# A nanobody against a Bacteroidaceae HEAT repeat protein

A lone tryptophan sat on a helix of the target, a HEAT repeat domain-containing protein from Bacteroidaceae. Its broad indole ring offered a packing surface within a site that mixed hydrophobic and charged side chains.

Target sequence: MISTIEEYIRLCDSDCRSDNRRTIVEELSHDVVSTILNHYPERLVWLAHNKRLPLEVLEILSNNETEDIRFTVAMTRRCNRKIFENLLLDKSESIRLILVRNKKL

Starting nanobody (VHH): QVQLQESGGGLVQPGGSLRLSCAASGFKFNNSIMRWYRQAPGEEREFVAFIFDLGDITNYADSVKGRFTISRDNGKNTLYLQMNSLKPEDTAVYFCVAINPRGEESWGQGTQVTVSS

The predicted pose of the binder on its target:
């Protein structure tokens, strides 16, 4: 588990692939996720690829103003009903097309 | 400087195959998540496929699933897209994209794929 924002940033910014990989596969504490959501918007696209993110976090990201973040949520195939409904009504045709073609997931 | 250079596009008949390559330099390719996108004239850019840093996780748009295969060779800093059973609807410029752990996105210039009888 990655428990501090300082550790998360160090792992992301590391030149070591195994450090970077930890940010994809390990659970992030609630405090880390909350801090990134509130204070580090430039890191949200990478955060959205974390395999352990709670669905409520993906739901928040599915409503983000930035198309690339919403697009990343759509591509992960980790949708509940709310995430699916949010993205199906997305103003971006590209996002809607992902969902229409992948709804059988 | 980050560089992504696609190649392998061209003209092919329906039902044919192409293999796209994306050669990467100027960054830690092995640390990046990679994607393929495509864009047909007058249309928005469309997701095609992505692959995680180890190649352990892949995903595809339904329109290409079962026909296209994304892969990477981390020893050669190269991303691939094997395209089989090509259809006229696959005609587009294909772009490779790298996303690094800092959240930075880098785009190639694209390679044209044309599927026509």
């Amino acid at each position: 588990m990655i428990s501090t924002i300082e550790e998360y940033i160090r792992l992301c910014d590391s030149d070591c692939r195994s450090d970077n990989r930890r940010t994809i596969v390990e659970e992030l504490s609630h405090d880390v996720v909350s801090t990134i959501l509130n204070h580090y918007p430039e890191r949200l696209v990478w955060l959205a690829h974390n395999k352990r993110l709670p669905l409520e976090v993906l739901e928040i990201l599915s409503n983000n103003e930035t198309e690339d973040i919403r697009f990343t949520v759509a591509m992960t195939r980790r949708c509940n009903r709310k995430i699916f409904e949010n993205l199906l009504l997305d103003k971006s045709e590209s996002i809607r097309l992902i969902l229409v073609r992948n709804k059988k997931l | 400087q980050v560089q992504l250079q696609e190649s392998g596009g061209g003209l092919v008949q329906p039902g044919g195959s192409l293999r796209l390559s994306c050669a990467a330099s100027g960054f830690k390719f092995n640390n990046s998540i990679m994607r393929w996108y495509r864009q047909a004239p007058g249309e928005e850019r469309e997701f095609v496929a992505f692959i995680f840093d180890l190649g352990d996780i892949t995903n595809y748009a339904d329109s290409v699933k079962g026909r296209f295969t994304i892969s990477r060779d981390n020893g050669k800093n190269t991303l691939y897209l094997q395209m089989n059973s090509l259809k006229p609807e696959d005609t587009a410029v294909y772009f490779c994209v790298a996303i690094n752990p800092r959240g930075e996105e880098s785009w190639g210039q694209g390679t044209q794929v044309t599927v026509s009888s």

Nothing was tested experimentally: all structures and effects on binding were computed. Numbering ran sequentially along each chain, without an antibody scheme. Each variant was built on the best design so far, the template, and compared with it.

## The loops around target Trp46

The CDR2 pair p.Phe52Gln/p.Asp53Glu was predicted to be harmful. Binder Phe52 had rested against target Ile24 and His49, whereas glutamine kept only Ile24. Binder Asp53 had formed a salt bridge with target Arg21, but the longer glutamate lay against target Arg17 instead. Either change could have been costly, and new framework bonds to target Arg101 apparently did not compensate.

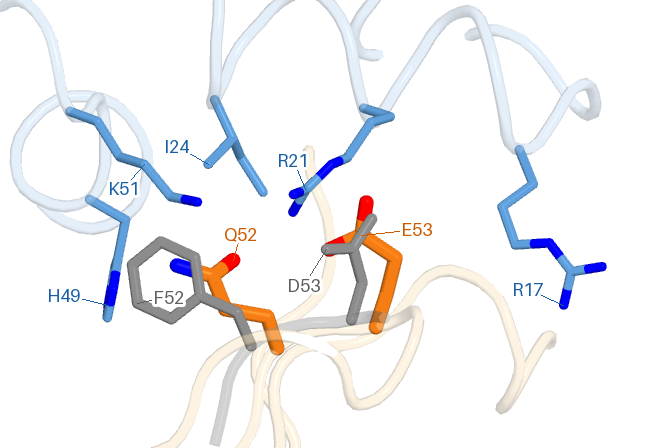
The p.Phe52Gln/p.Asp53Glu pair, old side chains gray and new ones orange, with target Arg17, Arg21, Ile24 and His49 in blue. Only one of the repeated predictions is pictured each time, with dashes for its possible hydrogen bonds; some don't hold up in repeat predictions, and the text doesn't count them.

In CDR3, p.Pro101Phe brought a large predicted loss. The compact proline had nestled against target Cys12, Asn20 and Trp46. The variant could not be placed reliably, perhaps because a phenyl ring needed more room than this niche offered.

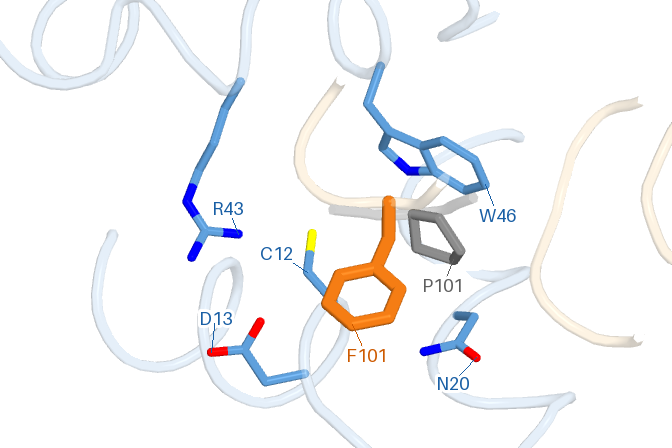
Binder p.Pro101Phe beside target Cys12, Asn20 and Trp46.

The CDR1 mutation p.Asn30Gly was predicted to be harmless but was not retained. Both residues only grazed target Arg17, suggesting that the amide contributed little. New bonds from binder Asn59, Tyr60 and Asp62 to target Arg77 yielded no net benefit.

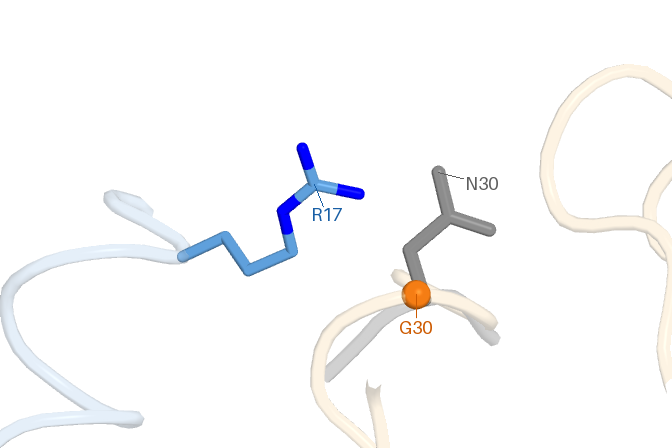
Binder p.Asn30Gly near target Arg17.

A large predicted loss followed p.Pro101Val/p.Gly103Pro. Besides replacing the packed proline, this CDR3 pair stiffened a position where glycine had brushed target Glu42, Val45 and Trp46. Altered loop geometry was a possible cause, but no dependable complex emerged.

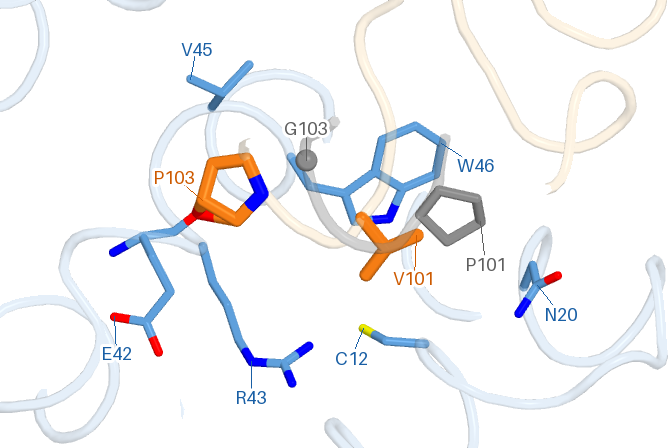
Binder p.Pro101Val/p.Gly103Pro with target Cys12, Asn20, Glu42 and Trp46.

The CDR3 combination p.Ile99Asp/p.Pro101Phe was predicted to be very harmful. Binder Ile99 had lightly touched target Trp46 and His49, and the variant's placement was uncertain. Since phenylalanine alone had produced a large predicted loss, the aspartate could not be judged.

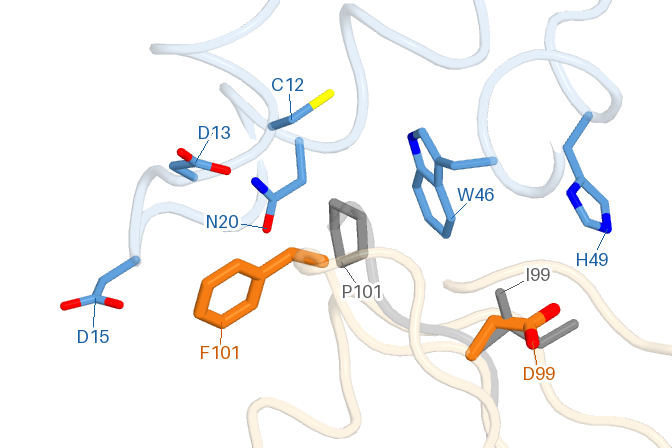
Binder p.Ile99Asp/p.Pro101Phe, overlaid on the template's pose, near target Cys12, Asn20, Trp46 and His49.

With p.Asn31Trp/p.Asp56Asn, the predicted loss was again large. In CDR1, Asn31 had leaned on target Arg17 and Asn20 and hydrogen-bonded to the latter; in CDR2, Asp56 had paired with target Arg21. One mutation added bulk and the other removed a charge, but their effects could not be separated, and no trustworthy pose was found.

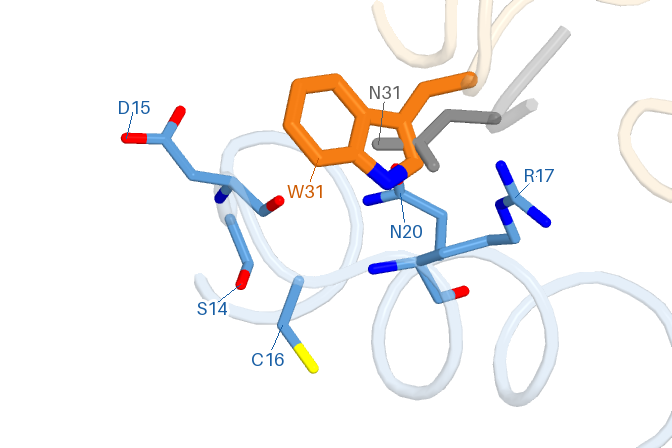
Binder p.Asn31Trp beside target Asp15, Arg17 and Asn20.

The variant p.Ile33His/p.Arg102Asp was predicted to be strongly harmful. CDR1 Ile33 had covered target Trp46 and His49, while CDR3 Arg102 had formed a salt bridge with target Asp13. Poorer hydrophobic packing and repulsion between acids were both plausible, although the variant's contacts remained unresolved.

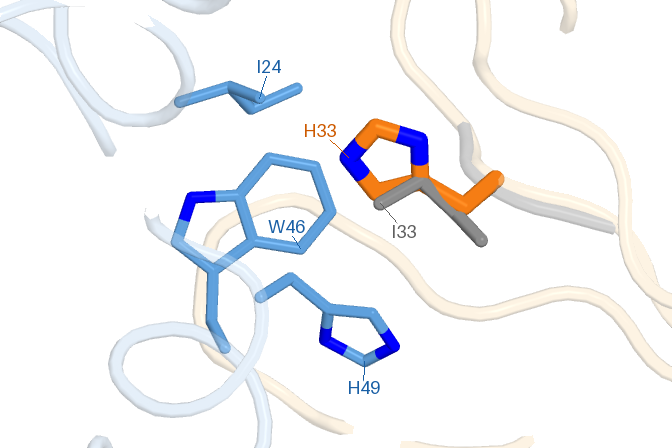
Binder p.Ile33His, overlaid on the template's pose, with target Ile24, Trp46 and His49.

## CDR3 and the niche beside target Cys12

On its own, p.Pro101Val gave a large predicted loss. Proline's fit against target Cys12, Asn20 and Trp46 gave way to an uncertain pose. Valine is similar in size, so its branched shape or the loss of proline's backbone constraint may have mattered. The starting design remained the template.

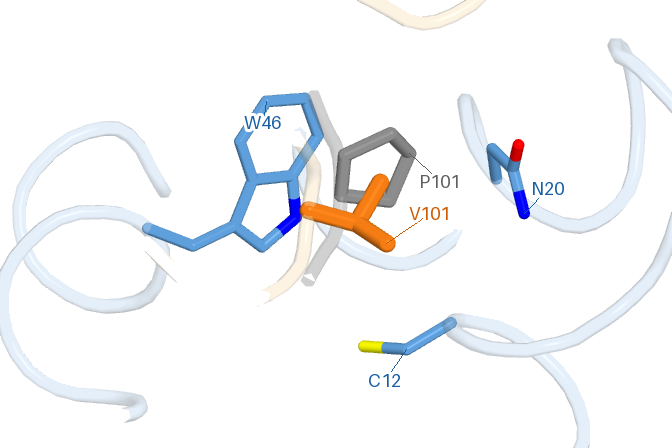
Binder p.Pro101Val among target Cys12, Asn20 and Trp46.

The pair p.Ile57Glu/p.Pro101Ser was predicted to be helpful and became the template. In CDR2, Ile57 had simply lain against target Lys51, whereas glutamate answered its charge with a salt bridge. Binder Ser101 preserved proline's packing partners and added hydrogen bonds to target Asn20 and the backbone of target Cys12. Both mutations supplied complementary polar groups, so neither could take sole credit.

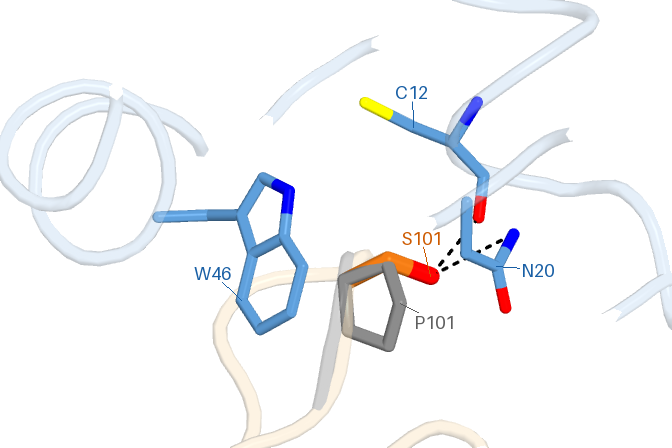
Binder p.Pro101Ser among target Cys12, Asn20 and Trp46.

For p.Asp56Glu/p.Ser101Val, a large loss was predicted. Binder Glu56 maintained aspartate's salt bridges to target Arg21 and Lys51. Valine still occupied the niche but lacked serine's hydrogen bonds, and neighboring Arg102 lost packing and a hydrogen bond with target Asp13. Binder Lys28 gained bonds to target Asp15. Given its earlier result alone, valine was the likelier cause.

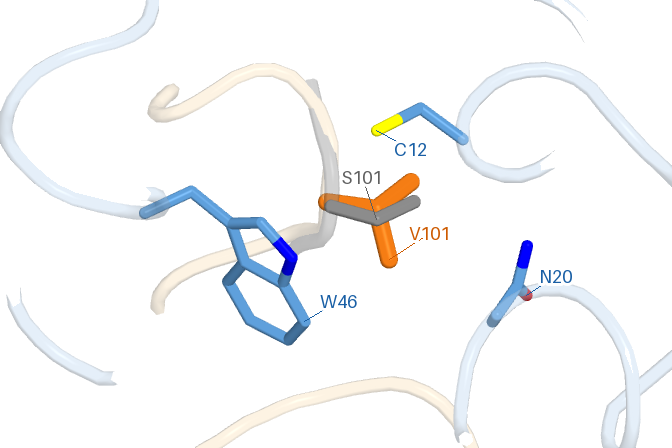
Binder p.Ser101Val with target Cys12, Asn20 and Trp46.

Further along CDR3, p.Gly103Ser produced a predicted gain and was carried forward. Glycine had only skimmed target Glu42 and Trp46; serine hydrogen-bonded to the target backbone at Arg43 and to Trp46. A small polar side chain seemed to secure this loose edge, even though binder Lys28 stopped packing against target Asp15.

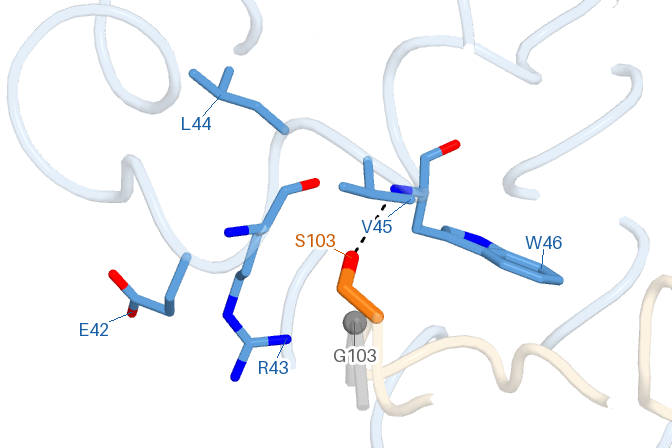
Binder p.Gly103Ser alongside target Glu42, Arg43 and Trp46.

## The flanks of the interface

Tried on this template, p.Asn30Gly was again predicted to be harmless and was not kept. Contact with target Arg17 stayed marginal. Elsewhere, binder Lys28 returned to target Asp15, while binder Arg38 approached the similarly charged target Lys103.

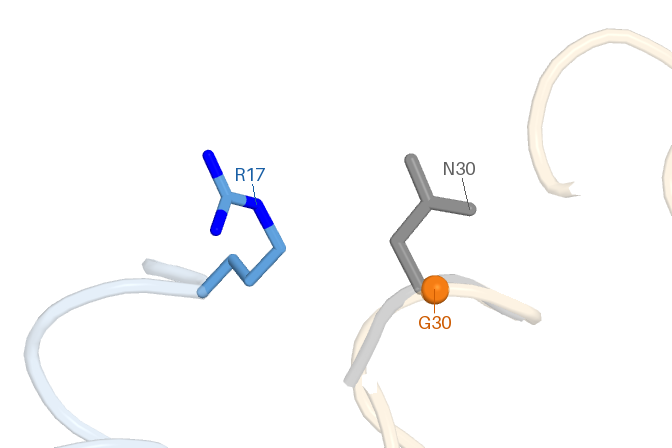
Binder p.Asn30Gly beside target Arg17.

The CDR2 mutation p.Thr58Ile made no appreciable predicted difference, and the template stood. Neither residue held a lasting contact with the target, which probably explained the tolerance for exchanging a hydroxyl for hydrocarbon.

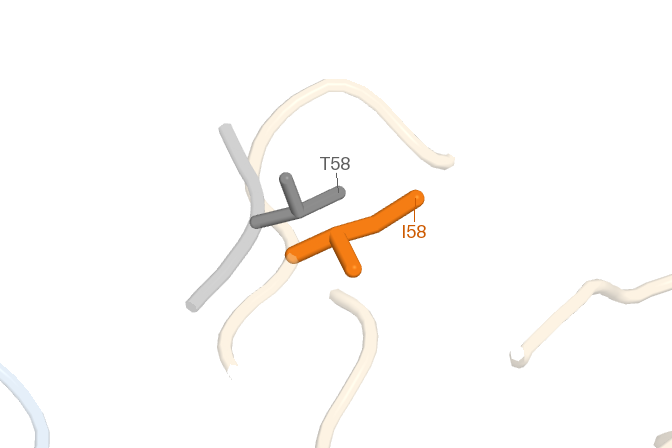
Binder p.Thr58Ile, with no target residue near enough to draw.

The combination p.Lys28Thr/p.Ser103Gly was predicted to be harmful. In CDR1, threonine gave up lysine's faint contact with target Asp15, while glycine in CDR3 forfeited serine's hydrogen bonds. A new salt bridge from binder Arg102 to target Asp15 did not offset this. The earlier isolated mutation at 103 pointed toward the missing serine, without clearing threonine.

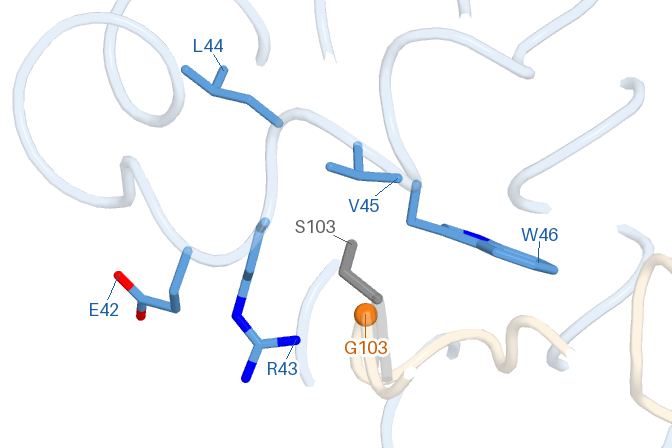
Binder p.Ser103Gly alongside target Glu42, Arg43 and Trp46.

Together, p.Phe50Leu/p.Arg102Lys were predicted to be harmless, leaving the template unchanged. CDR2 Phe50 had pressed against target Met75, whereas leucine merely brushed target His49. Lysine preserved arginine's positive charge and packing against target Asp13. Added contacts, from binder Lys28 to target Asp15 and binder Ile33 to target Ile24, may have balanced the missing ring.

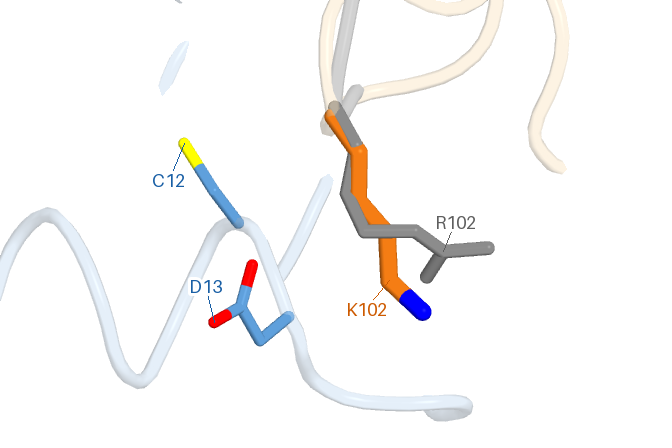
Binder p.Arg102Lys next to target Cys12 and Asp13.

## CDR1 and CDR2 along the basic patch

The pair p.Phe29Leu/p.Asp56Gly yielded a predicted gain and became the template. Neither residue at CDR1 position 29 steadily touched the target, and glycine abandoned aspartate's salt bridges to target Arg21 and Lys51, so local contacts did not explain the result. The pose shifted, however: binder Asn30 and Asp53 bonded to target Arg17, and binder Phe52 reached target Trp46. Meanwhile, binder Asn31 released target Asp15, and binder Arg35 left target Thr72 and Met75. Either mutation might have let the loops settle differently.

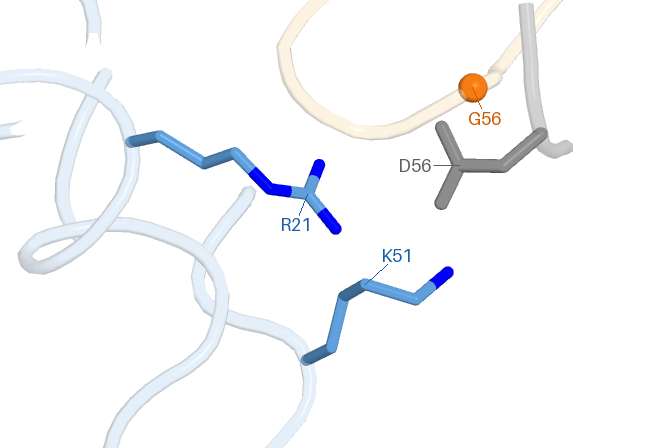
Binder p.Asp56Gly near target Arg21 and Lys51.

The variant p.Asn30Gly/p.Glu57Gln was predicted to be neutral and was not adopted. Binder position 30 lost its packing against target Arg17 but kept a backbone hydrogen bond, which needed no side chain. Binder Glu57 now hydrogen-bonded to target His49; glutamine did likewise and also reached that residue's backbone. A negative charge therefore seemed dispensable in this pose.

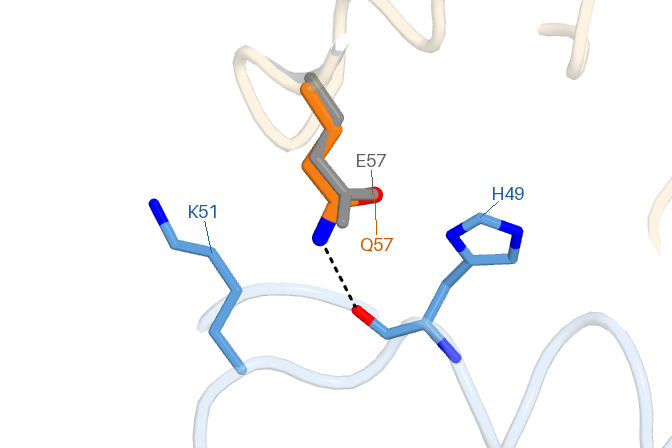
Binder p.Glu57Gln beside target His49 and Lys51.

## The assembled interface

The best design carried p.Phe29Leu/p.Asp56Gly/p.Ile57Glu/p.Pro101Ser/p.Gly103Ser. It represented a large predicted gain over the start, with a confidently modelled interface.

Final sequence: QVQLQESGGGLVQPGGSLRLSCAASGFKLNNSIMRWYRQAPGEEREFVAFIFDLGGETNYADSVKGRFTISRDNGKNTLYLQMNSLKPEDTAVYFCVAINSRSEESWGQGTQVTVSS

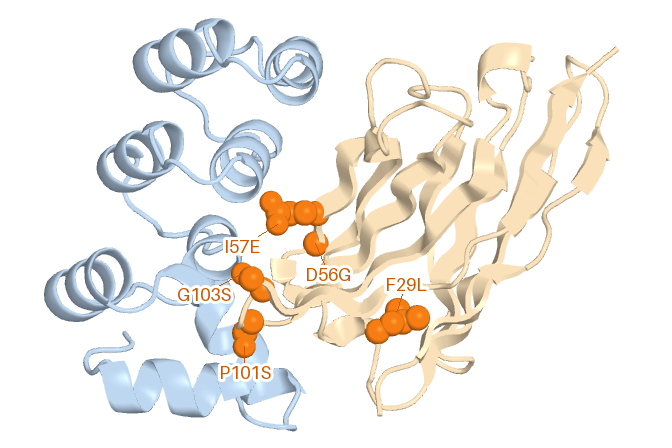
The final complex, target pale blue and binder pale orange, with side chains that differ from the start as orange spheres.

The predictions favored a hydrophobic center bordered by polar contacts. Binder Ile33, Phe52 and Leu54 gathered around target Trp46, while binder Phe47 covered target Phe71, Met75 and Ile98, although positions 47 and 54 were never varied. At the border, binder Asp53 paired with target Arg17 and binder Arg102 with target Asp13. Lysine appeared acceptable at 102, as did either glutamate or glutamine at 57 for bonding to target His49.

In CDR3, the predictions favored small side chains able to hydrogen-bond to the target backbone: serine at 103, supported by a single mutation, and serine at 101, introduced within a pair. They disfavored phenylalanine and valine at 101. Less certainly, because the mutations came in pairs, they argued against bulk at 31, polar replacements at 33 or 52, a longer acid at 53 and a negative charge at 102.